A binder for this site on dihydrofolate reductase from Actinomycetes had to solve two chemical problems at once. A helix and neighboring strands presented nonpolar side chains, while loops and strand edges exposed polar backbone. Covering nonpolar surface releases water, but covering backbone carries a cost unless its hydrogen bonds to water are replaced.

The target sequence was: MTRTGADVLTTLVVAADEDDVIGADGDLPWRLPSDLRRFKALTTGAVVVAGRRTHESIVTRLGRPLPGRLTVVATRRAGLPVPDGALTQPDVPQALHTARTIAAFTGRDECFVIGGAEIYAQALPEVRRIQLTRVHARVGGDTVLPAGWLTGFERTAGERVEGDALPYTVETYERS

The starting minibinder, of 63 residues, was: MSKFERLRELRKKLGPGPIVQQQVLGAFALLLPKMPDEEFDKIVERALKTGDTSEILRKLNSQ

Predicted starting complex, target first:
């Protein structure tokens, strides 16, 4: 095997408003088609790591798991039903290890953490890159990223996007 | 031929099919050190017949 999981970058992908809100009432507080297209382009062909609720929400919205991306669901409960096309792992460290191993096997150098809030918080110690959609709004919501979640990261890129339902800036952060 | 080499051959024989199938084969590699040869060979044989990795994924989720 010519590539190992140690060579695979773990990237956190998230959209958050100016108050770090990522959700409200169990759903996204916005619909941004251009950001969804960017997410698809970024993650298709990769392995993604998600919590059960995030995966189930995606399946509900799409009628299927994310196409072109194996989802590794971090969940502590063995024996619960898992939708076709998902692989379960018992916790976030094991899900990340598995995701990186799979990425290496398929010749990919990146895997992605796609939420929700608890998964983001638990994954942050292993995250080397953040792809943040900073939504220029304050929408109010009950699901917020942890205080200080960007500590130890440096912004290395940014691009403002106009013309969607809300303006936003796509920002890249690297662990310093 | 090692199990890893046989898995790589299965990957080739399934072809460039859906990337998710290739990803499931990668996950299967996590089980190689612990899996008896007879069990491995039967799973590989069935995957070649069906042309998909559904059984492999179910096996992984039963661990």
């Amino acid at each position: 095997m010519t590539r190992t999981g140690a060579d695979v970058l773990t990237t956190l992908v998230v959209a958050a408003d100016e108050d770090d809100v990522i959700g409200a009432d169990g759903d996204l507080p916005w619909r941004l088609p251009s950001d969804l297209r960017r997410f698809k382009a970024l993650t298709t062909g990769a392995v993604v790591v998600a919590g059960r609720r995030t995966h189930e929400s995606i399946v509900t919205r799409l009628g299927r798991p994310l196409p072109g991306r194996l989802t590794v669901v971090a969940t502590r409960r063995a024996g619960l039903p898992v939708p076709d096309g998902a692989l379960t792992q018992p916790d976030v460290p094991q899900a990340l290890h598995t995701a990186r191993t799979i990425a290496a096997f398929t010749g990919r150098d990146e895997c992605f953490v796609i939420g929700g809030a608890e998964i983001y918080a638990q994954a942050l110690p292993e995250v080397r890159r953040i792809q943040l959609t900073r939504v220029h709004a304050r929408v109010g919501g009950d699901t917020v990223l942890p205080a200080g979640w960007l500590t130890g990261f440096e912004r290395t890129a940014g691009e403002r996007v106009e013309g969607d339902a809300l303006p936003y800036t796509v920002e890249t952060y690297e662990r310093s | 031929m090692s199990k890893f080499e046989r898995l790589r051959e299965l990957r080739k024989k399934l072809g460039p099919g859906p990337i998710v199938q290739q990803q499931v084969l990668g996950a299967f590699a996590l089980l190689l050190p612990k899996m008896p040869d007879e069990e491995f060979d039967k799973i590989v044989e069935r995957a070649l017949k069906t042309g998909d990795t559904s059984e492999i994924l179910r096996k992984l989720n039963s661990q």

All structures and outcomes were computed rather than measured, with each effect read from a comparison of scores for predicted interfaces.

At the start, the binder's first helix met target Phe105, its second lay across target Leu70 and Ile102, and its fourth covered target Leu87. Binder Gln23 and Asn61 formed hydrogen bonds with the target's backbone. Each variant was made from, and compared with, the best design so far, called the parent sequence. All replacements were in the binder.

Arg11Lys + Ala47Val was predicted to bind better and became the parent sequence. In the first helix, Arg11 had rested against target Phe105 and hydrogen-bonded to its backbone. Lysine kept the contact without the bond, which suggested that the bond was dispensable. Position 47, in the third helix, had no lasting contact with the target as either residue. Elsewhere, binder Leu57 traded target Gly85 for Asp84, and binder Val24 left target Leu70. These contacts did not explain the gain, and neither replacement could be credited alone.

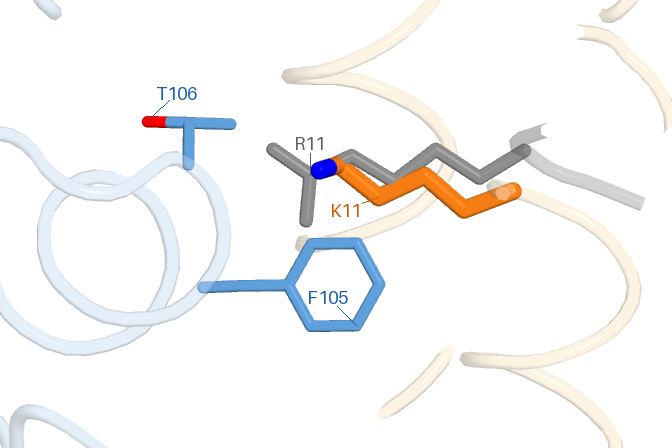
Arg11Lys is shown beside target Phe105 and Thr106, with the old side chain gray, the new one orange and target residues blue. Only one of the repeated predictions is pictured each time, with dashes for its possible hydrogen bonds; a bond that most other predictions lack is treated as absent in the text.

For Phe4Tyr + Asn61His, the predicted effect was strongly negative. Phe4, in the first helix, had touched target Phe105. Asn61, in the fourth, had lain against target Val82 and Leu87 while hydrogen-bonding to the backbone of Ala86 and Thr88. The variant could not be placed reliably on the target, so its new contacts were unknown. A histidine ring may have been unable to reproduce the bonds of the small amide, though the tyrosine could also have contributed.

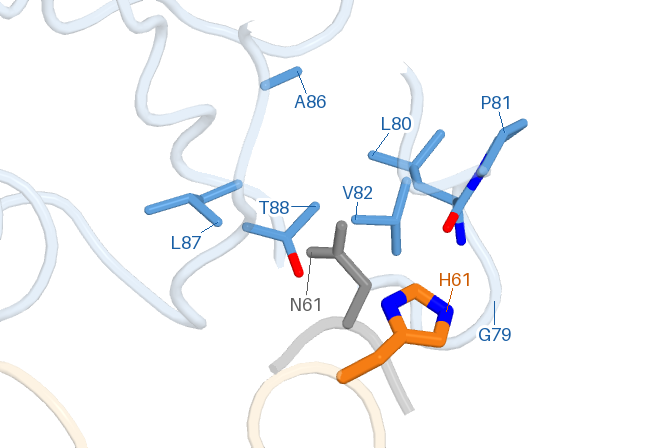
Asn61His is shown with target Val82, Ala86, Leu87 and Thr88.

Ala27Phe + Asn61Ile was far inferior by the score, and no trustworthy binding arrangement emerged. Ala27, in the second helix, had set its methyl group against target Ile102, where a phenyl ring may not have fitted. Isoleucine at position 61 had no side-chain donor or acceptor to offer the backbone of target Ala86 and Thr88. Either change could have accounted for the loss.

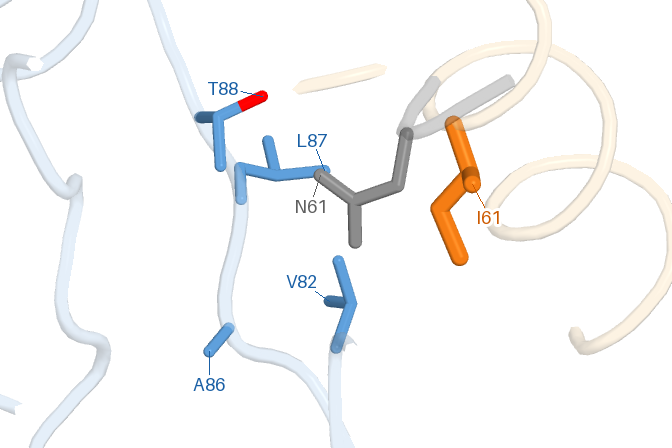
Asn61Ile appears beside target Val82, Ala86, Leu87 and Thr88.

The variant Phe4Tyr + Gln22Met was computed to be highly unfavorable. Tyr4 did not hold the contact that Phe4 had made with target Phe105. In the second helix, Gln22 had only grazed target Phe105 and Thr106, whereas methionine reached Leu70, Ile102, Thr106 and Arg108. The binder shifted, gaining hydrogen bonds to the target's backbone through Lys11 and Gln23, but its Ile19 left target Gly45 and its Val20 left Gly68 and Arg69. The new contacts may have come at the price of a poorer overall fit.

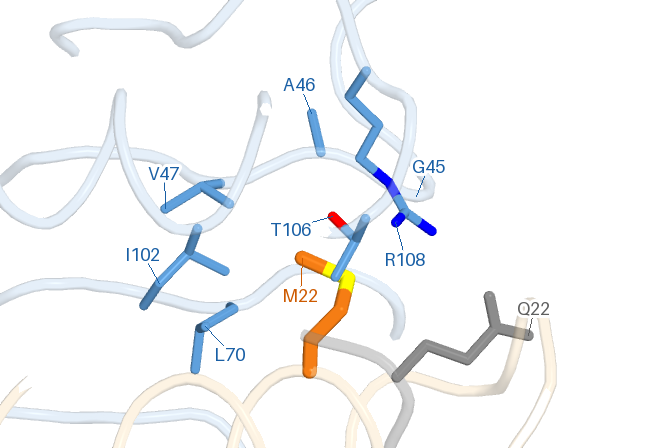
Gln22Met is drawn among target Leu70, Ile102, Thr106 and Arg108.

Arg8Val + Gln23Asp was expected to reduce affinity sharply. From the second helix, Gln23 had hydrogen-bonded to the backbone of target Gly45, Ala46 and Leu70 while nestling against Val47, Leu70 and Ile102. Aspartate still touched Leu70 and Ile102 and found a bond to target Thr106, but lost the backbone bonds. Shorter and negatively charged, it could not donate to backbone carbonyls, a plausible source of the penalty. In the first helix, Val8 also retained little of the contact between Arg8 and target Phe105.

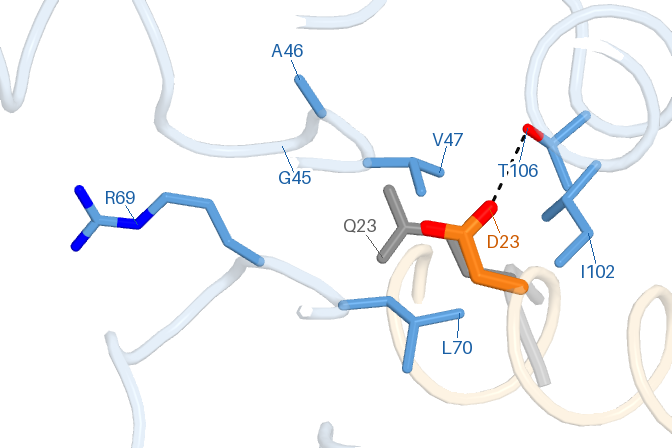
Gln23Asp is shown with target Gly45, Ala46, Val47, Leu70, Ile102 and Thr106.

With Val20Tyr + Gln23Asn, the design was predicted to bind much worse. Asparagine preserved the amide on a shorter side chain and kept only the bond to target Gly45 and the contact with Leu70. In the same helix, Val20 had sat against target Gly68 and Arg69, while tyrosine instead met Asp84 and Gly85, bonding to the backbone of the latter. Binder Phe4 and Leu25 also lost target Phe105, although Ala29 gained it. Reach probably mattered at position 23, but its effect could not be separated from that of the tyrosine.

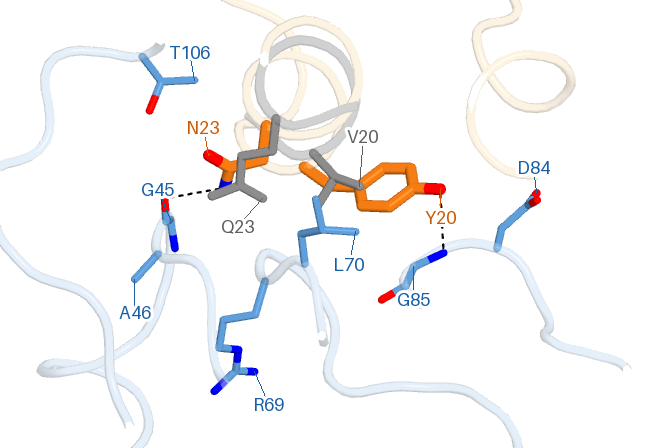
Val20Tyr + Gln23Asn appears with target Gly45, Ala46, Arg69, Leu70, Asp84 and Gly85.

Val20His + Gln22Ile had a large negative predicted effect and left the binder's placement uncertain. Histidine put a larger, polar ring where valine had met target Gly68 and Arg69. Isoleucine put a branched hydrocarbon where glutamine had skimmed target Phe105 and Thr106. Either might have disturbed the seating of the second helix.

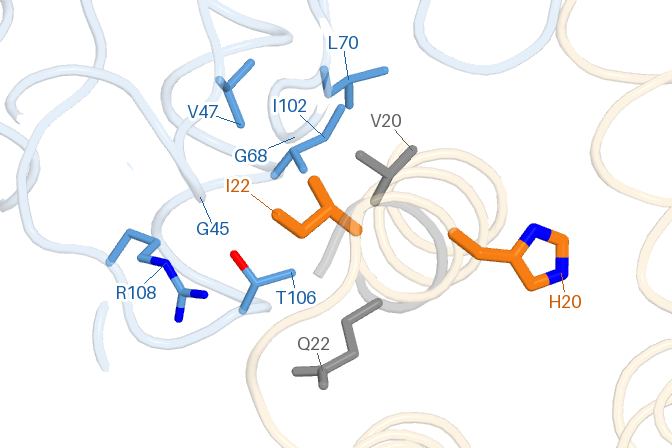
Val20His + Gln22Ile is drawn near target Gly68, Leu70, Ile102 and Thr106.

Gln23Phe + Gly26Phe was computed to be very unfavorable, yielding no dependable complex. Phenylalanine at position 23 removed the amide that had bonded to target Gly45, Ala46 and Leu70. Nearly a helical turn away, Gly26 had made only glancing contact with target Ile102 and Phe105. Two rings on this face probably demanded more room than the site offered.

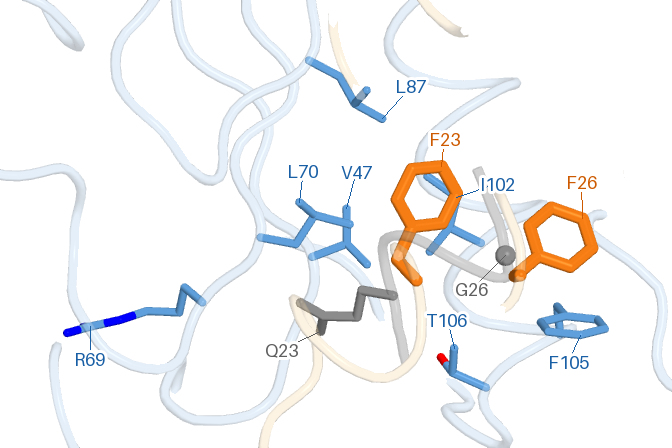
Gln23Phe + Gly26Phe is shown with target Val47, Leu70, Ile102 and Phe105.

In the fourth helix, Ser54Ala + Leu57Phe proved markedly inferior by the score. Ser54 had lightly brushed target Asp84, and Leu57 had leaned on Asp84 and Leu87. The variant's structure was too uncertain to assign contacts. A rigid ring may have fitted less well than leucine, or the serine hydroxyl may have mattered.

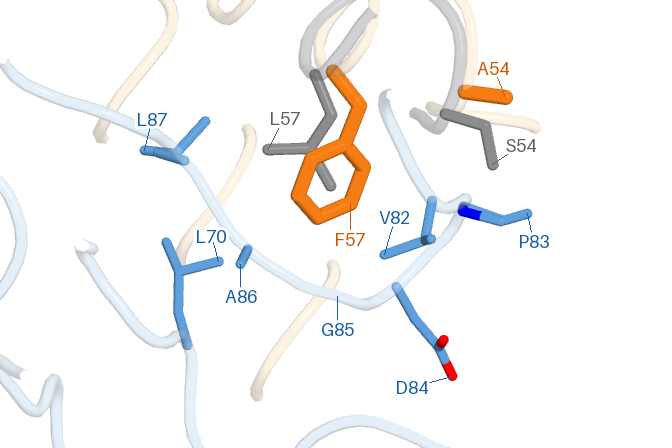
Ser54Ala + Leu57Phe appears beside target Asp84, Gly85, Ala86 and Leu87.

Gln22Tyr + Gln23Met was expected to reduce affinity greatly, and its position on the target could not be established. Methionine resembled glutamine in length but lacked the amide for bonding to target Gly45, Ala46 and Leu70, hinting that reach alone was insufficient. Tyrosine, however, also added bulk at a position that had scarcely met target Phe105 and Thr106.

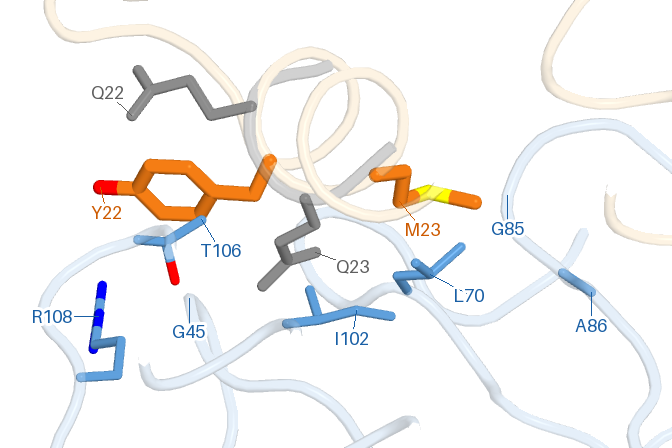
Gln22Tyr + Gln23Met is laid onto the parent's pose, with target Gly45, Leu70, Ile102, Thr106 and Arg108.

The predicted effect of Lys11Val + Asn61Thr was strongly negative, with no credible binding geometry. Valine shortened the side chain that had lain along target Phe105, and its branching was less suited to a helix. Threonine kept position 61 polar, but its hydroxyl may not have bridged the backbone of target Ala86 and Thr88 as the amide had.

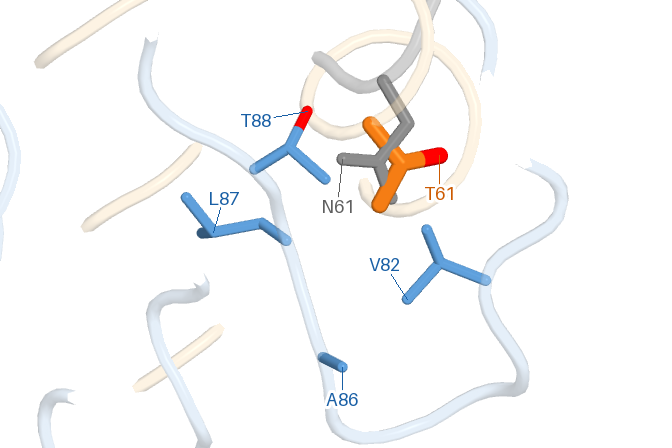
Asn61Thr is superimposed on the parent's pose beside target Val82, Ala86, Leu87 and Thr88.

Arg8Asp + Asn61Glu was predicted to bind far worse, and its contacts could not be determined reliably. Aspartate removed the long side chain that had reached target Phe105. Glutamate brought a negative charge, and no side-chain donor, to the position facing the backbone of target Ala86 and Thr88. Every replacement tried for Asn61 was consistent with a need for its small amide, although each came with a second change.

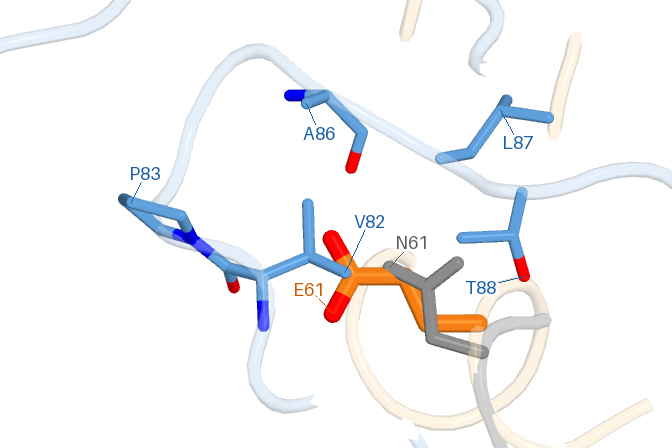
Asn61Glu is overlaid on the parent's pose near target Val82, Pro83, Ala86, Leu87 and Thr88.

Gly17Ala + Gly26Ala was expected to enhance affinity, and both replacements joined Lys11 and Val47 in the parent sequence. Position 17, in a loop, made no persistent target contact before or after. Where Gly26 had only skirted target Ile102 and Phe105, the new methyl group settled against Phe105. Binder Leu10 and Leu14 also came onto that residue as Phe4 and Leu25 left it. Binder Leu31 gained target Leu87, and binder Ile19 lost target Gly68. Alanine may have filled a small gap while steadying the second helix, though a contribution from the loop remained possible.

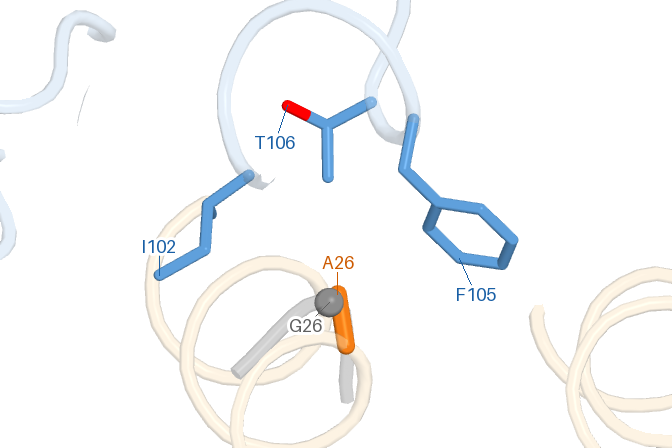
Gly26Ala is shown with target Ile102, Phe105 and Thr106.

Against this parent sequence, Arg8Lys + Pro18Phe was far inferior by the score and could not be positioned with any certainty. Neither Arg8 nor Pro18 had a stable target contact in the parent, so direct contacts did not explain the result. Proline, in the loop just before the second helix, may have held the backbone in a shape that oriented that helix.

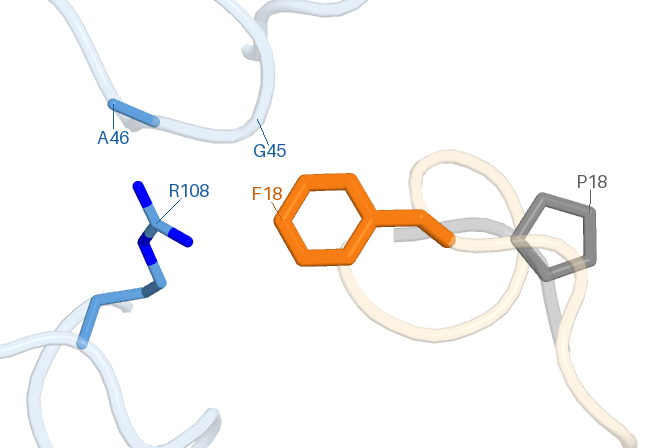
Pro18Phe appears near target Gly45, Ala46 and Arg108.

Ala26Gly + Leu48Lys was computed to be unfavorable. Without its methyl group, position 26 made only faint contact with target Thr101, Ile102 and Phe105. Binder Leu10 and Leu14 withdrew from target Phe105 as Phe4 and Leu25 returned, and binder Leu31 lost target Leu87, undoing the earlier rearrangement. Position 48, in the third helix, did not steadily engage the target as either residue, although it could have affected the binder's fold.

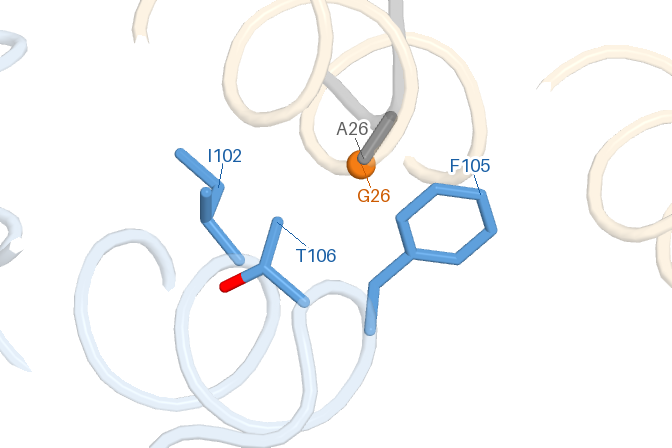
Ala26Gly is drawn beside target Ile102, Phe105 and Thr106.

The variant Ala26Gly + Gly51Lys was predicted to bind worse. Loop position 51 had no regular target contact before or after, while Gly26 again only grazed target Ile102 and Phe105. The same contacts of binder Leu10, Leu14 and Leu31 disappeared. Seeing this pattern with two different accompanying replacements, and with Ala17 retained, strengthened the case for Ala26 without strictly isolating it.

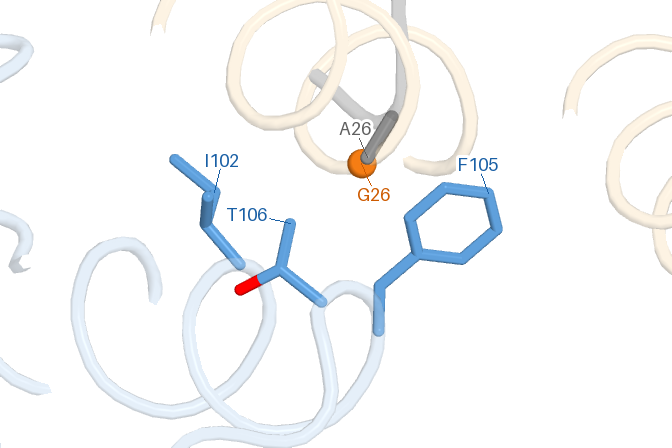
Ala26Gly is shown with target Ile102, Phe105 and Thr106.

The best design overall carried Arg11Lys + Gly17Ala + Gly26Ala + Ala47Val. It was predicted to bind far better than the starting design, and its interface was modelled with confidence.

Its sequence was: MSKFERLRELKKKLGPAPIVQQQVLAAFALLLPKMPDEEFDKIVERVLKTGDTSEILRKLNSQ

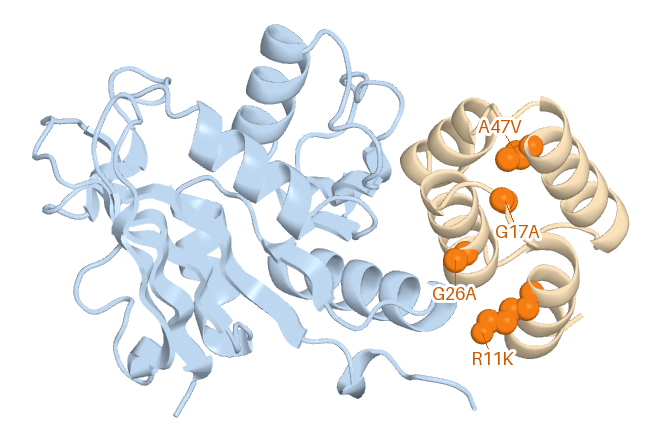
The whole final complex is shown with the target pale blue, the binder pale orange and the side chains that differ from the start as orange spheres.

The predictions favored a binder that paired neutral amides with the target's backbone and surrounded them with closely fitted nonpolar side chains. Binder Gln23 supplied the amide for target Gly45, Ala46 and Leu70, and binder Asn61 the one for Ala86 and Thr88. Target Phe105 was best covered by binder Leu7, Leu10, Lys11 and Leu14 together with Ala26, which was preferred to glycine. Binder Ala27 and Leu30 met target Ile102 and Thr101, binder Leu31, Leu57 and Leu60 gathered around target Leu87, and binder Ile19 and Val20 lay against the target's loops.

Because replacements came in pairs, the lessons for single positions remained inferences. The predictions disfavored variants that changed the length, charge or hydrogen-bonding groups of binder Gln23 or Asn61, put rings at positions 20, 26, 27 or 57, made position 22 more hydrophobic, or gave up Pro18. Where the second helix came close to the target's helix, they favored side chains as small as a methyl group.